A nanobody against 5-hydroxyisourate hydrolase

A tyrosine near the C-terminus offers its broad aromatic ring at this site on 5-hydroxyisourate hydrolase from Bacillaceae, where strands bearing leucines and histidines meet more polar loops.

Target sequence: MSGKLTTHVLDTSIGRPASGILVELWRYEPKAGEFQKICEGRVKENGRFDKPLLEGTEMRTGRYEMLFHVYDYFQSQEVYQTEPPFYNVIPVSFGIADAAEHYHVPLLIAPGGYSTYRGS

Starting nanobody: EVQLVESGGGLVQPGGSLRLSCAASGGTSSNYVMGWFRQAPGKEREFVAAILVSIGFAAYADSVKGRFTISADNSKNTAYLQMNSLKPEDTAVYYCAKYDEAEPSDWGQGTLVTVSS

Predicted structure:
């Protein structure tokens, strides 16, 4: 039984989902000696993806990084940001140690702060 | 099922203070967001404040920053909204909500706050 990788994004400046924020997923490939992009997508109006970022045979142990494009998101919301912006892309580095477990890695964002945690 | 009950509303003069409470029952979780929203007559419900109860990360609408403080006491399953320097435009029914991931999904019945001289 394999696990899955999921996320959600909450825009805490408005208390609502960060609809449409771009999220990239990268995995370290030891043979290549570098991170390689696995997928990307925009969260839906509920702040989630329709399907897990990883599931089934795609769940593998290893080192991962999610990139959250917060600058572009806040620009689309017409929120004032400095030049350069305080945040541009927020990276969240994490590991998957057990491919059979569920990993939930959400992000709470505002122009001047963010928080992440391992959810359930 | 989670039930949320707001309390602490009332009539207060401009510049005054009130503290709202939101008591949760029927469920527990260690990693969730609680929020406060408000709705004035003839207007849409608007965001006031939210807190990630596990670590105390809080966020506020621009209109209340510096005046309102959200907090939580997990031992009592209760979230609080301390409202200072109240203005007539803060008059509204205040609702607490418990989030399901990114969406506020369980709502209380509301408590009325009236700010008038």
């Amino acid at each position: 039984m394999s696990g899955k990788l999921t996320t959600h994004v909450l825009d805490t400046s408005i208390g609502r989902p960060a609809s449409g924020i771009l999220v990239e997923l990268w995995r370290y490939e030891p043979k290549a000696g570098e991170f390689q992009k696995i997928c990307e997508g925009r969260v839906k109006e509920n702040g989630r993806f329709d399907k897990p970022l990883l599931e089934g045979t795609e769940m593998r142990t290893g080192r991962y990084e999610m990139l959250f494009h917060v600058y572009d998101y806040f620009q689309s919301q017409e929120v004032y940001q400095t030049e350069p912006p305080f945040y541009n892309v927020i990276p969240v580095s994490f590991g998957i140690a057990d491919a059979a477990e569920h990993y939930h890695v959400p992000l709470l964002i505002a122009p001047g702060g963010y928080s992440t945690y391992r959810g359930s | 099922e989670v039930q949320l009950v707001e309390s602490g509303g009332g009539l207060v003069q401009p510049g005054g203070s009130l503290r709202l409470s939101c008591a949760a029952s029927g469920g527990t979780s260690s990693n969730y967001v609680m929020g406060w929203f408000r709705q004035a007559p003839g207007k849409e419900r608007e965001f006031v404040a939210a807190i990630l109860v596990s670590i105390g990360f809080a966020a506020y609408a621009d209109s209340v920053k510096g005046r309102f403080t959200i907090s939580a006491d997990n031992s009592k399953n209760t979230a609080y909204l301390q409202m200072n320097s109240l203005k007539p435009e803060d008059t509204a029914v205040y609702y607490c909500a418990k989030y399901d991931e990114a969406e506020p999904s369980d709502w209380g019945q509301g408590t009325l706050v009236t700010v008038s001289s």

All structures and outcomes here are computational predictions, untested by experiment. Numbering is sequential along each chain, not an antibody scheme. Each step alters the parent, the best nanobody so far.

That tyrosine, target Tyr117, initially meets binder Asn31 in CDR1 and Leu52 in CDR2. The binder's CDR3 covers target His8, Leu10 and Arg48, while its framework rests on target residues 13 to 16.

Step 1. Asparagine 31 to isoleucine, with phenylalanine 57 to tyrosine, is strongly disfavored by the calculation. In the parent, Asn31 touches target Tyr117, and Phe57 in CDR2 lies against target Leu108, Tyr114 and Ser115. The variant has no reliable pose, and neither substitution can be blamed separately.

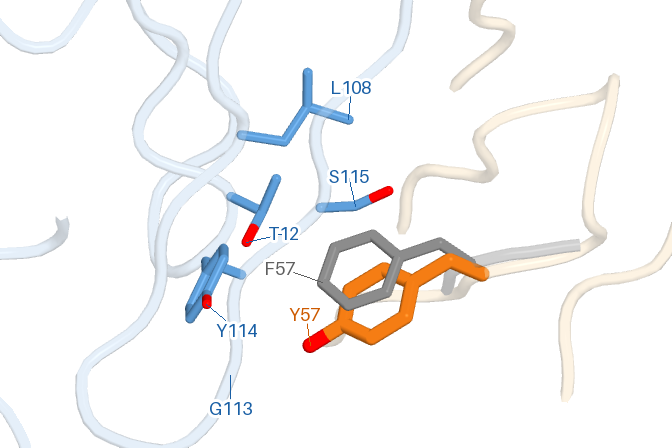
Phenylalanine 57 (gray) to tyrosine (orange), overlaid on the parent's pose, with target Leu108, Tyr114 and Ser115 in blue. Each close-up shows one of several predicted models, with close polar atoms joined by dashes; the text follows the consensus of the predictions, so the two can differ.

Step 2. Asparagine 31 to leucine and glutamate 101 to leucine give much lower predicted affinity. Glu101 in CDR3 forms a salt bridge with target Arg48, which leucine cannot make. That loss may contribute, but the double variant cannot be placed with confidence.

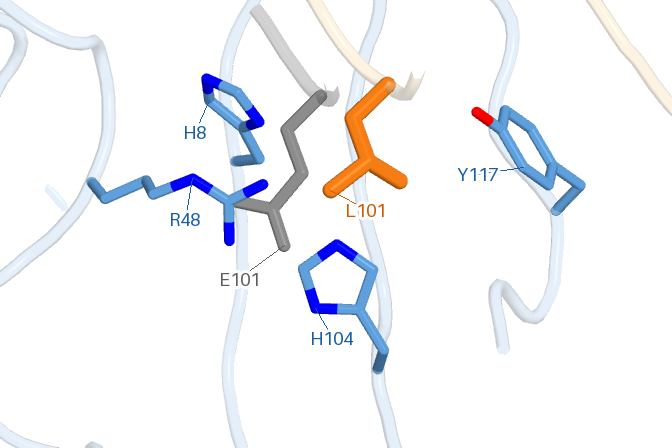
Glutamate 101 to leucine, near target His8 and Arg48.

Step 3. With leucine 52 to asparagine, the modelled interface deteriorates sharply. Leu52 rests on target Leu108 and Tyr117, and no dependable pose survives its replacement. A polar amide probably suits this greasy patch poorly.

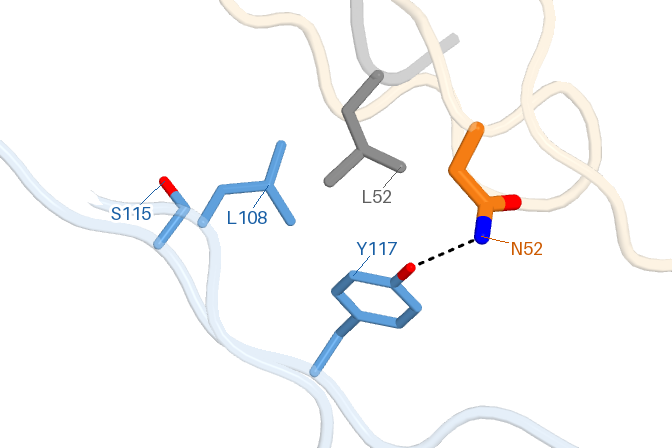
Leucine 52 to asparagine, beside target Leu108 and Tyr117.

Step 4. Asparagine 31 to methionine plus phenylalanine 57 to isoleucine is heavily disfavored by the calculation. Branched isoleucine may not replace a flat ring over target Leu108 and Tyr114, though two substitutions and an uncertain pose leave the cause open.

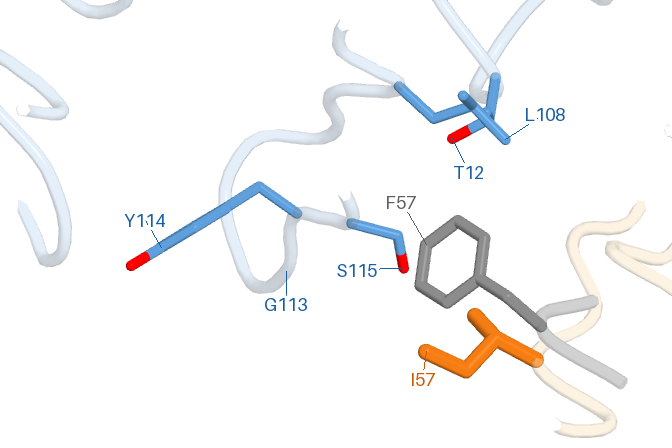
Phenylalanine 57 to isoleucine, with target Leu108, Tyr114 and Ser115.

Step 5. Glutamate 101 to threonine lowers predicted affinity. Threonine still touches target His8 and Arg48 and adds a hydrogen bond from its backbone to His8. The salt bridge is gone, however, and the new bond apparently does not compensate.

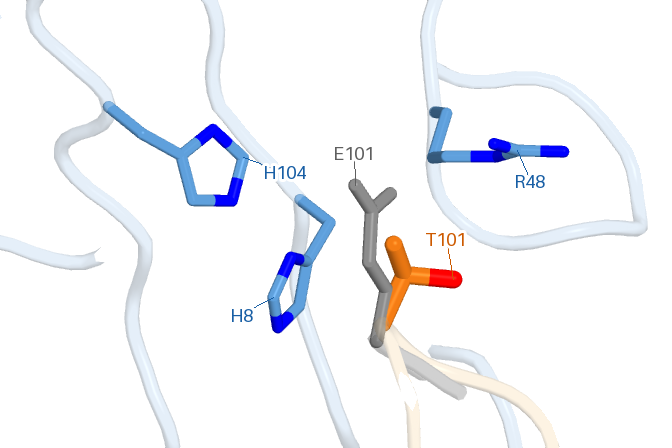
Glutamate 101 to threonine, among target His8, Arg48 and His104.

Step 6. Glutamate 101 to tyrosine and glutamate 103 to isoleucine improve the modelled interface, making a new parent. Tyr101 gives up the salt bridge but stays against target His8 and Arg48 and also reaches His104. Ile103 keeps target Asn46 and loses Pro17, while binder Asn31 gains a hydrogen bond to the backbone of target Arg118. The ring's wider coverage is a plausible cause, but the credit belongs to the pair.

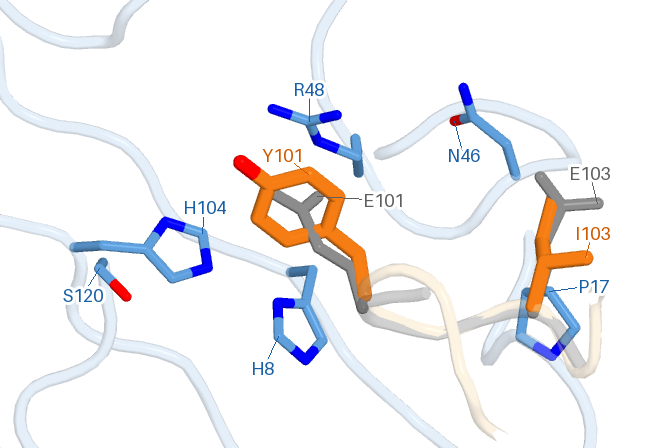
Glutamate 101 to tyrosine and glutamate 103 to isoleucine, with target His8, Asn46, Arg48 and His104.

Step 7. Leucine 52 to tryptophan, with alanine 59 to leucine, leaves predicted affinity far lower. In the parent these CDR2 residues touch target Tyr117 and Thr12, respectively. Both replacements are bulkier, so crowding is possible, but there is no trustworthy pose to show it.

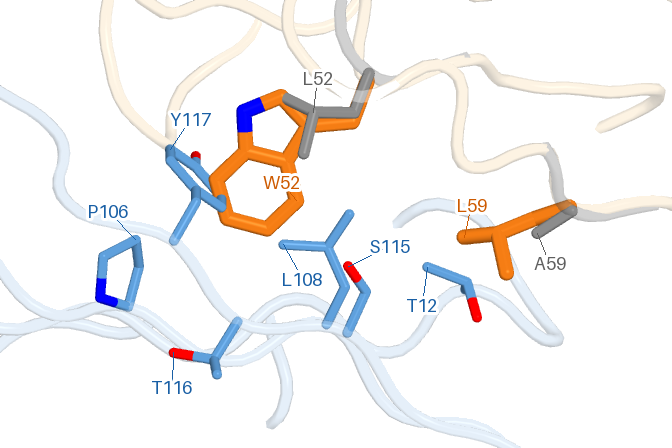
Leucine 52 to tryptophan and alanine 59 to leucine, overlaid on the parent's pose near target Thr12, Leu108 and Tyr117.

Step 8. Proline 104 to glutamine makes the modelled interface deteriorate severely. Pro104 only grazes target Gly15 and Arg16, so its contacts do not explain why the pose becomes unreliable. Proline restricts the backbone and may hold CDR3 in shape.

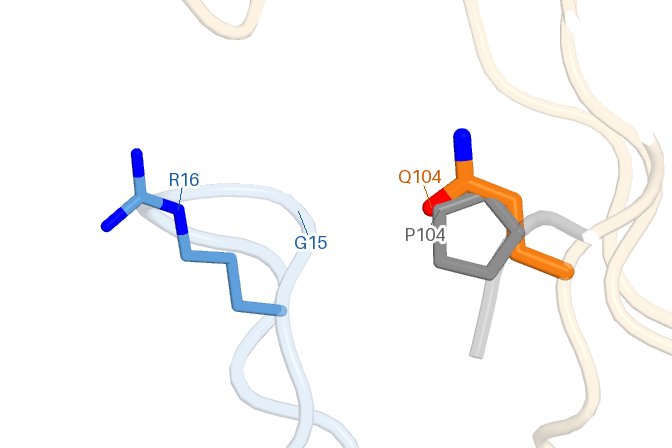
Proline 104 to glutamine, beside target Gly15 and Arg16.

Step 9. For leucine 52 to serine, predicted affinity is much lower. Leucine sits against target Tyr117, whereas serine merely brushes it and Leu108. Binder Ile55 now meets Tyr117, but Asn31 loses both that ring and its hydrogen bond to target Arg118. Leucine thus seems to support neighboring contacts as well as its own.

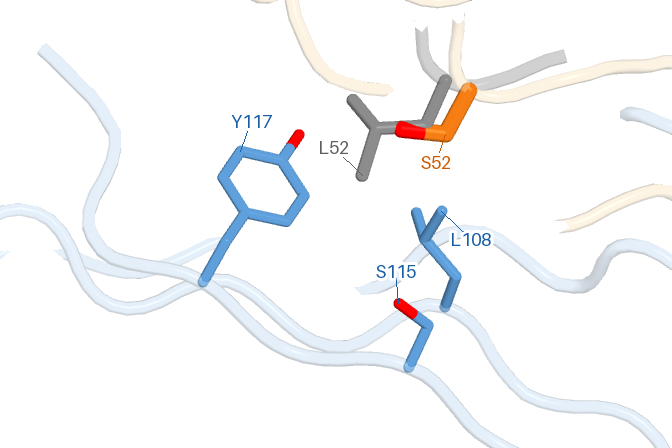
Leucine 52 to serine, with target Leu108, Ser115 and Tyr117.

Step 10. Isoleucine 55 to valine leaves predicted affinity essentially unchanged, and the parent stays. Ile55 in CDR2 only skims target Ser115, and valine makes no lasting contact, so there seems little to lose.

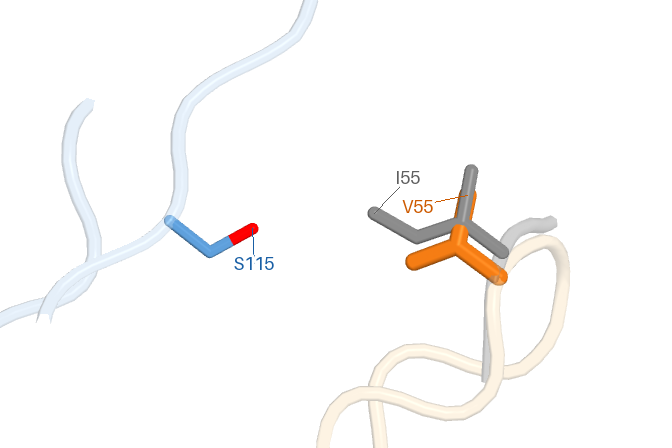
Isoleucine 55 to valine, near target Ser115.

Step 11. Under tyrosine 99 to arginine and tyrosine 101 to histidine, the modelled interface deteriorates greatly. Tyr99 in CDR3 covers target Leu10 and Gly15 and hydrogen-bonds to the Gly15 backbone. Burying a charge there could be costly, although the uncertain pose cannot separate the two effects.

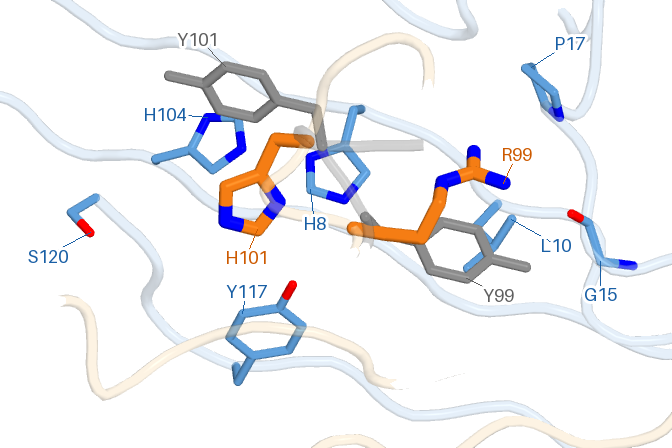
Tyrosine 99 to arginine and tyrosine 101 to histidine, overlaid on the parent's pose near target His8, Leu10, Gly15 and His104.

Step 12. Tyrosine 101 to aspartate is strongly disfavored by the calculation. Aspartate forms a salt bridge with target Arg48 and a hydrogen bond with His8, but no longer reaches His104. Binder Asn31 also loses its bond to target Arg118. Here a broad ring appears worth more than a short side chain with complementary charge.

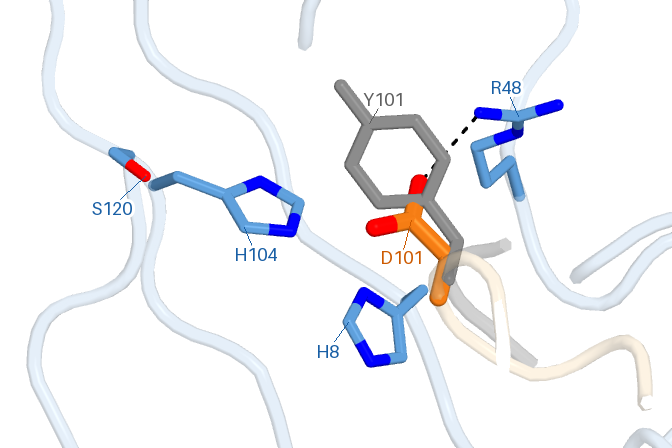
Tyrosine 101 to aspartate, among target His8, Arg48 and His104.

Step 13. Tyrosine 99 to arginine, now with tyrosine 101 to methionine, gives far lower predicted affinity. No convincing pose emerges. Flexible chains may be poor replacements for the rings lying on target Leu10 and His8, though neither substitution is tested alone.

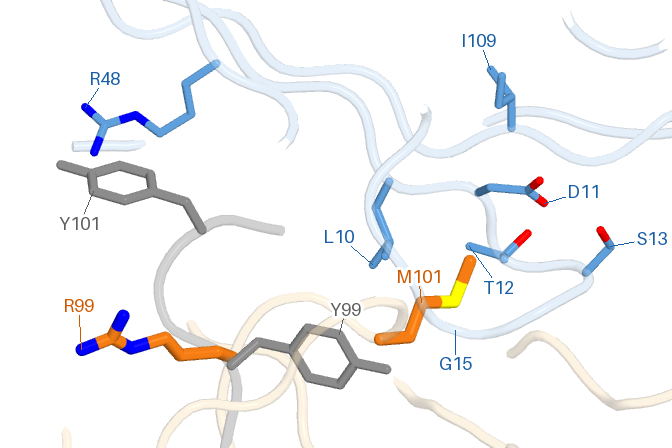
Tyrosine 99 to arginine and tyrosine 101 to methionine, overlaid on the parent's pose near target Leu10, Gly15 and Arg48.

Step 14. After alanine 102 to glutamine, the modelled interface deteriorates drastically. Ala102 nestles among target His8, Leu10 and Pro17. Glutamine is probably too large for that space, which would account for the lack of a settled pose.

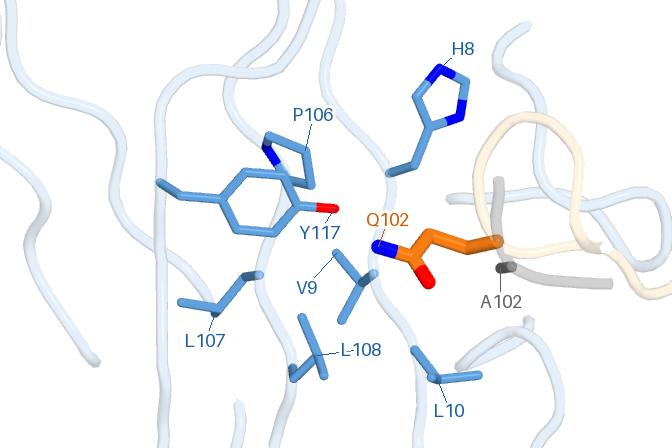
Alanine 102 to glutamine, with target His8, Val9 and Leu10.

Step 15. Phenylalanine 57 to tyrosine, alone this time, is favored by the calculation and carried forward. Tyr57 meets the same target residues, Leu108, Tyr114 and Ser115, so the contacts do not explain the gain. The ring is retained, and its hydroxyl may suit a partly exposed position.

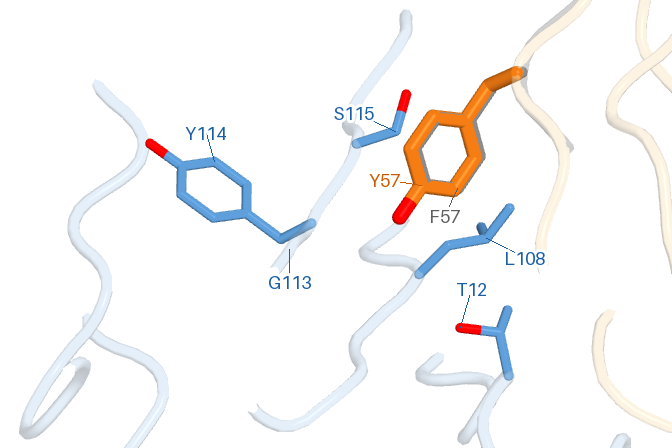
Phenylalanine 57 to tyrosine, beside target Leu108, Tyr114 and Ser115.

Step 16. Asparagine 31 to isoleucine with alanine 58 to threonine leaves the modelled interface about level and is not kept. Ile31 retains target Tyr117 but loses the Arg118 hydrogen bond, while binder position 58 has no stable contact either way. This variant contains both substitutions from step 1, so their effect appears to depend on the surrounding sequence.

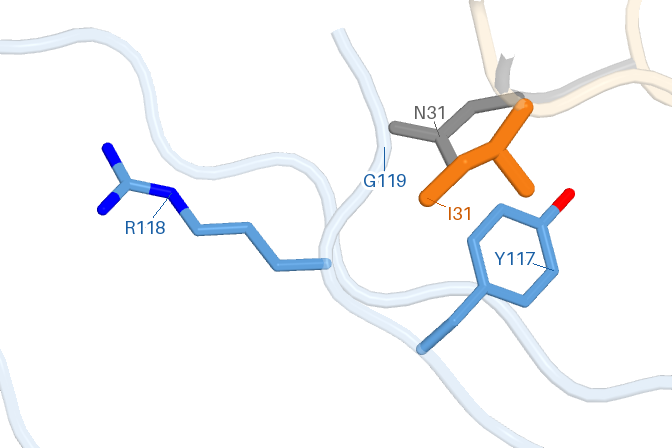
Asparagine 31 to isoleucine, near target Tyr117 and Arg118.

Step 17. Tyrosine 99 to tryptophan and tyrosine 101 to glutamate lower predicted affinity steeply. The first removes the hydroxyl available to the backbone of target Gly15, and the second removes the ring that reaches target His104. Either could underlie the failure to find a reliable pose.

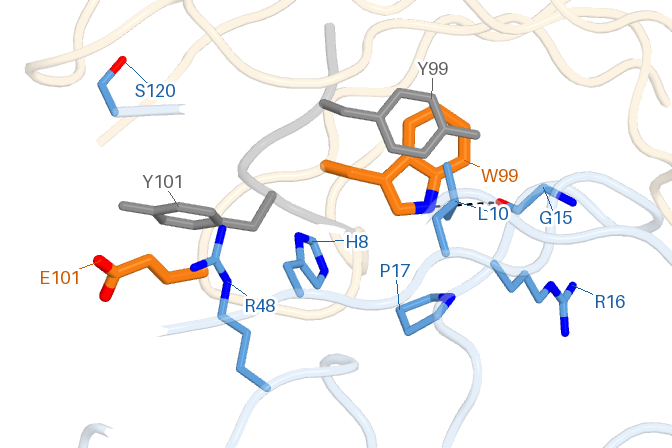
Tyrosine 99 to tryptophan and tyrosine 101 to glutamate, with target His8, Leu10, Gly15 and Arg48.

Step 18. The pairing of tyrosine 101 to isoleucine with alanine 102 to serine is sharply disfavored by the calculation. It takes a ring away from target His8 and Arg48 and adds a hydroxyl where alanine meets target Leu10. Both may matter, but the pose is too uncertain to tell.

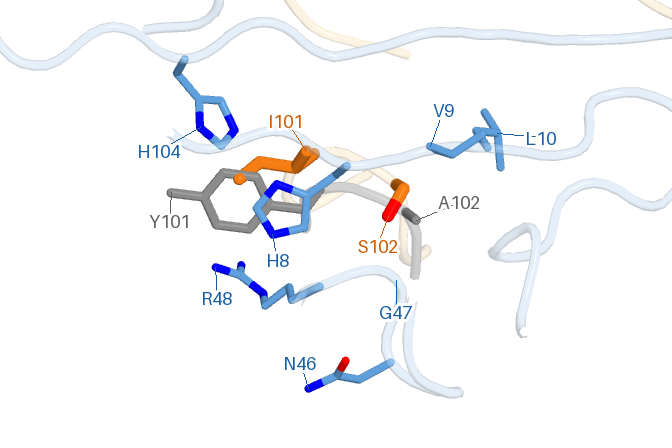
Tyrosine 101 to isoleucine and alanine 102 to serine, near target His8, Leu10 and Arg48.

Step 19. With isoleucine 55 to threonine, predicted affinity is higher, and the substitution is kept. The faint contact with target Ser115 disappears, as it does with valine, so contacts offer no explanation. Threonine resembles valine in shape but is polar, which may suit a position left facing water.

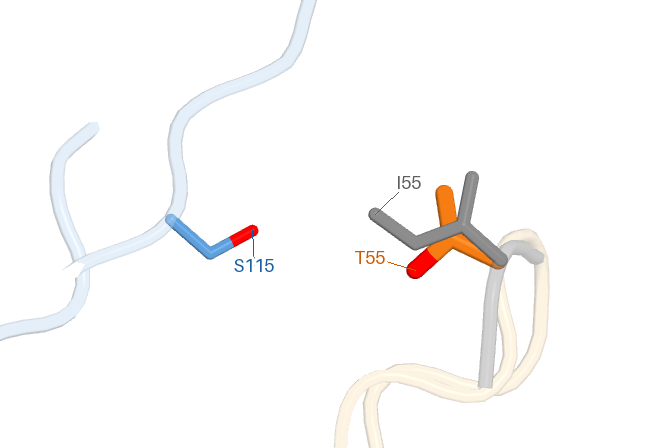
Isoleucine 55 to threonine, near target Ser115.

The best design comes from step 19 and carries Thr55, Tyr57, Tyr101 and Ile103. Its interface is confidently modelled, and its predicted affinity is far higher than the starting nanobody's.

Final sequence: EVQLVESGGGLVQPGGSLRLSCAASGGTSSNYVMGWFRQAPGKEREFVAAILVSTGYAAYADSVKGRFTISADNSKNTAYLQMNSLKPEDTAVYYCAKYDYAIPSDWGQGTLVTVSS

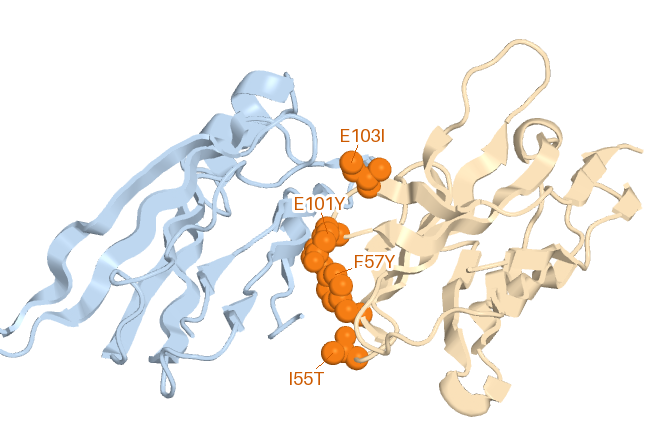
The final complex, with the target pale blue, the binder pale orange and side chains that differ from the start as orange spheres.

For this target, the predictions favor aromatic coverage of the strands. Binder Tyr101 spans target His8, Arg48 and His104; binder Tyr99 covers target Leu10 and bonds to the Gly15 backbone; and binder Tyr57 lies over target Leu108, Tyr114 and Ser115. They also favor a medium-sized hydrophobic leucine at 52 against target Tyr117, a small alanine at 102, proline at 104 and a small polar residue at 55. Ile103 is supported only alongside Tyr101, and position 31 accepts asparagine or, in a later parent, isoleucine. Binder Val33, Phe37 and Phe47 also make contact but are never varied.

The calculation argues against polar residues at 52, a long side chain at 102, glutamine at 104, and trading the ring at 101 for a salt bridge. Replacing Tyr99, removing the ring at 57 and enlarging 52 and 59 are also disfavored, though that evidence comes only from paired substitutions.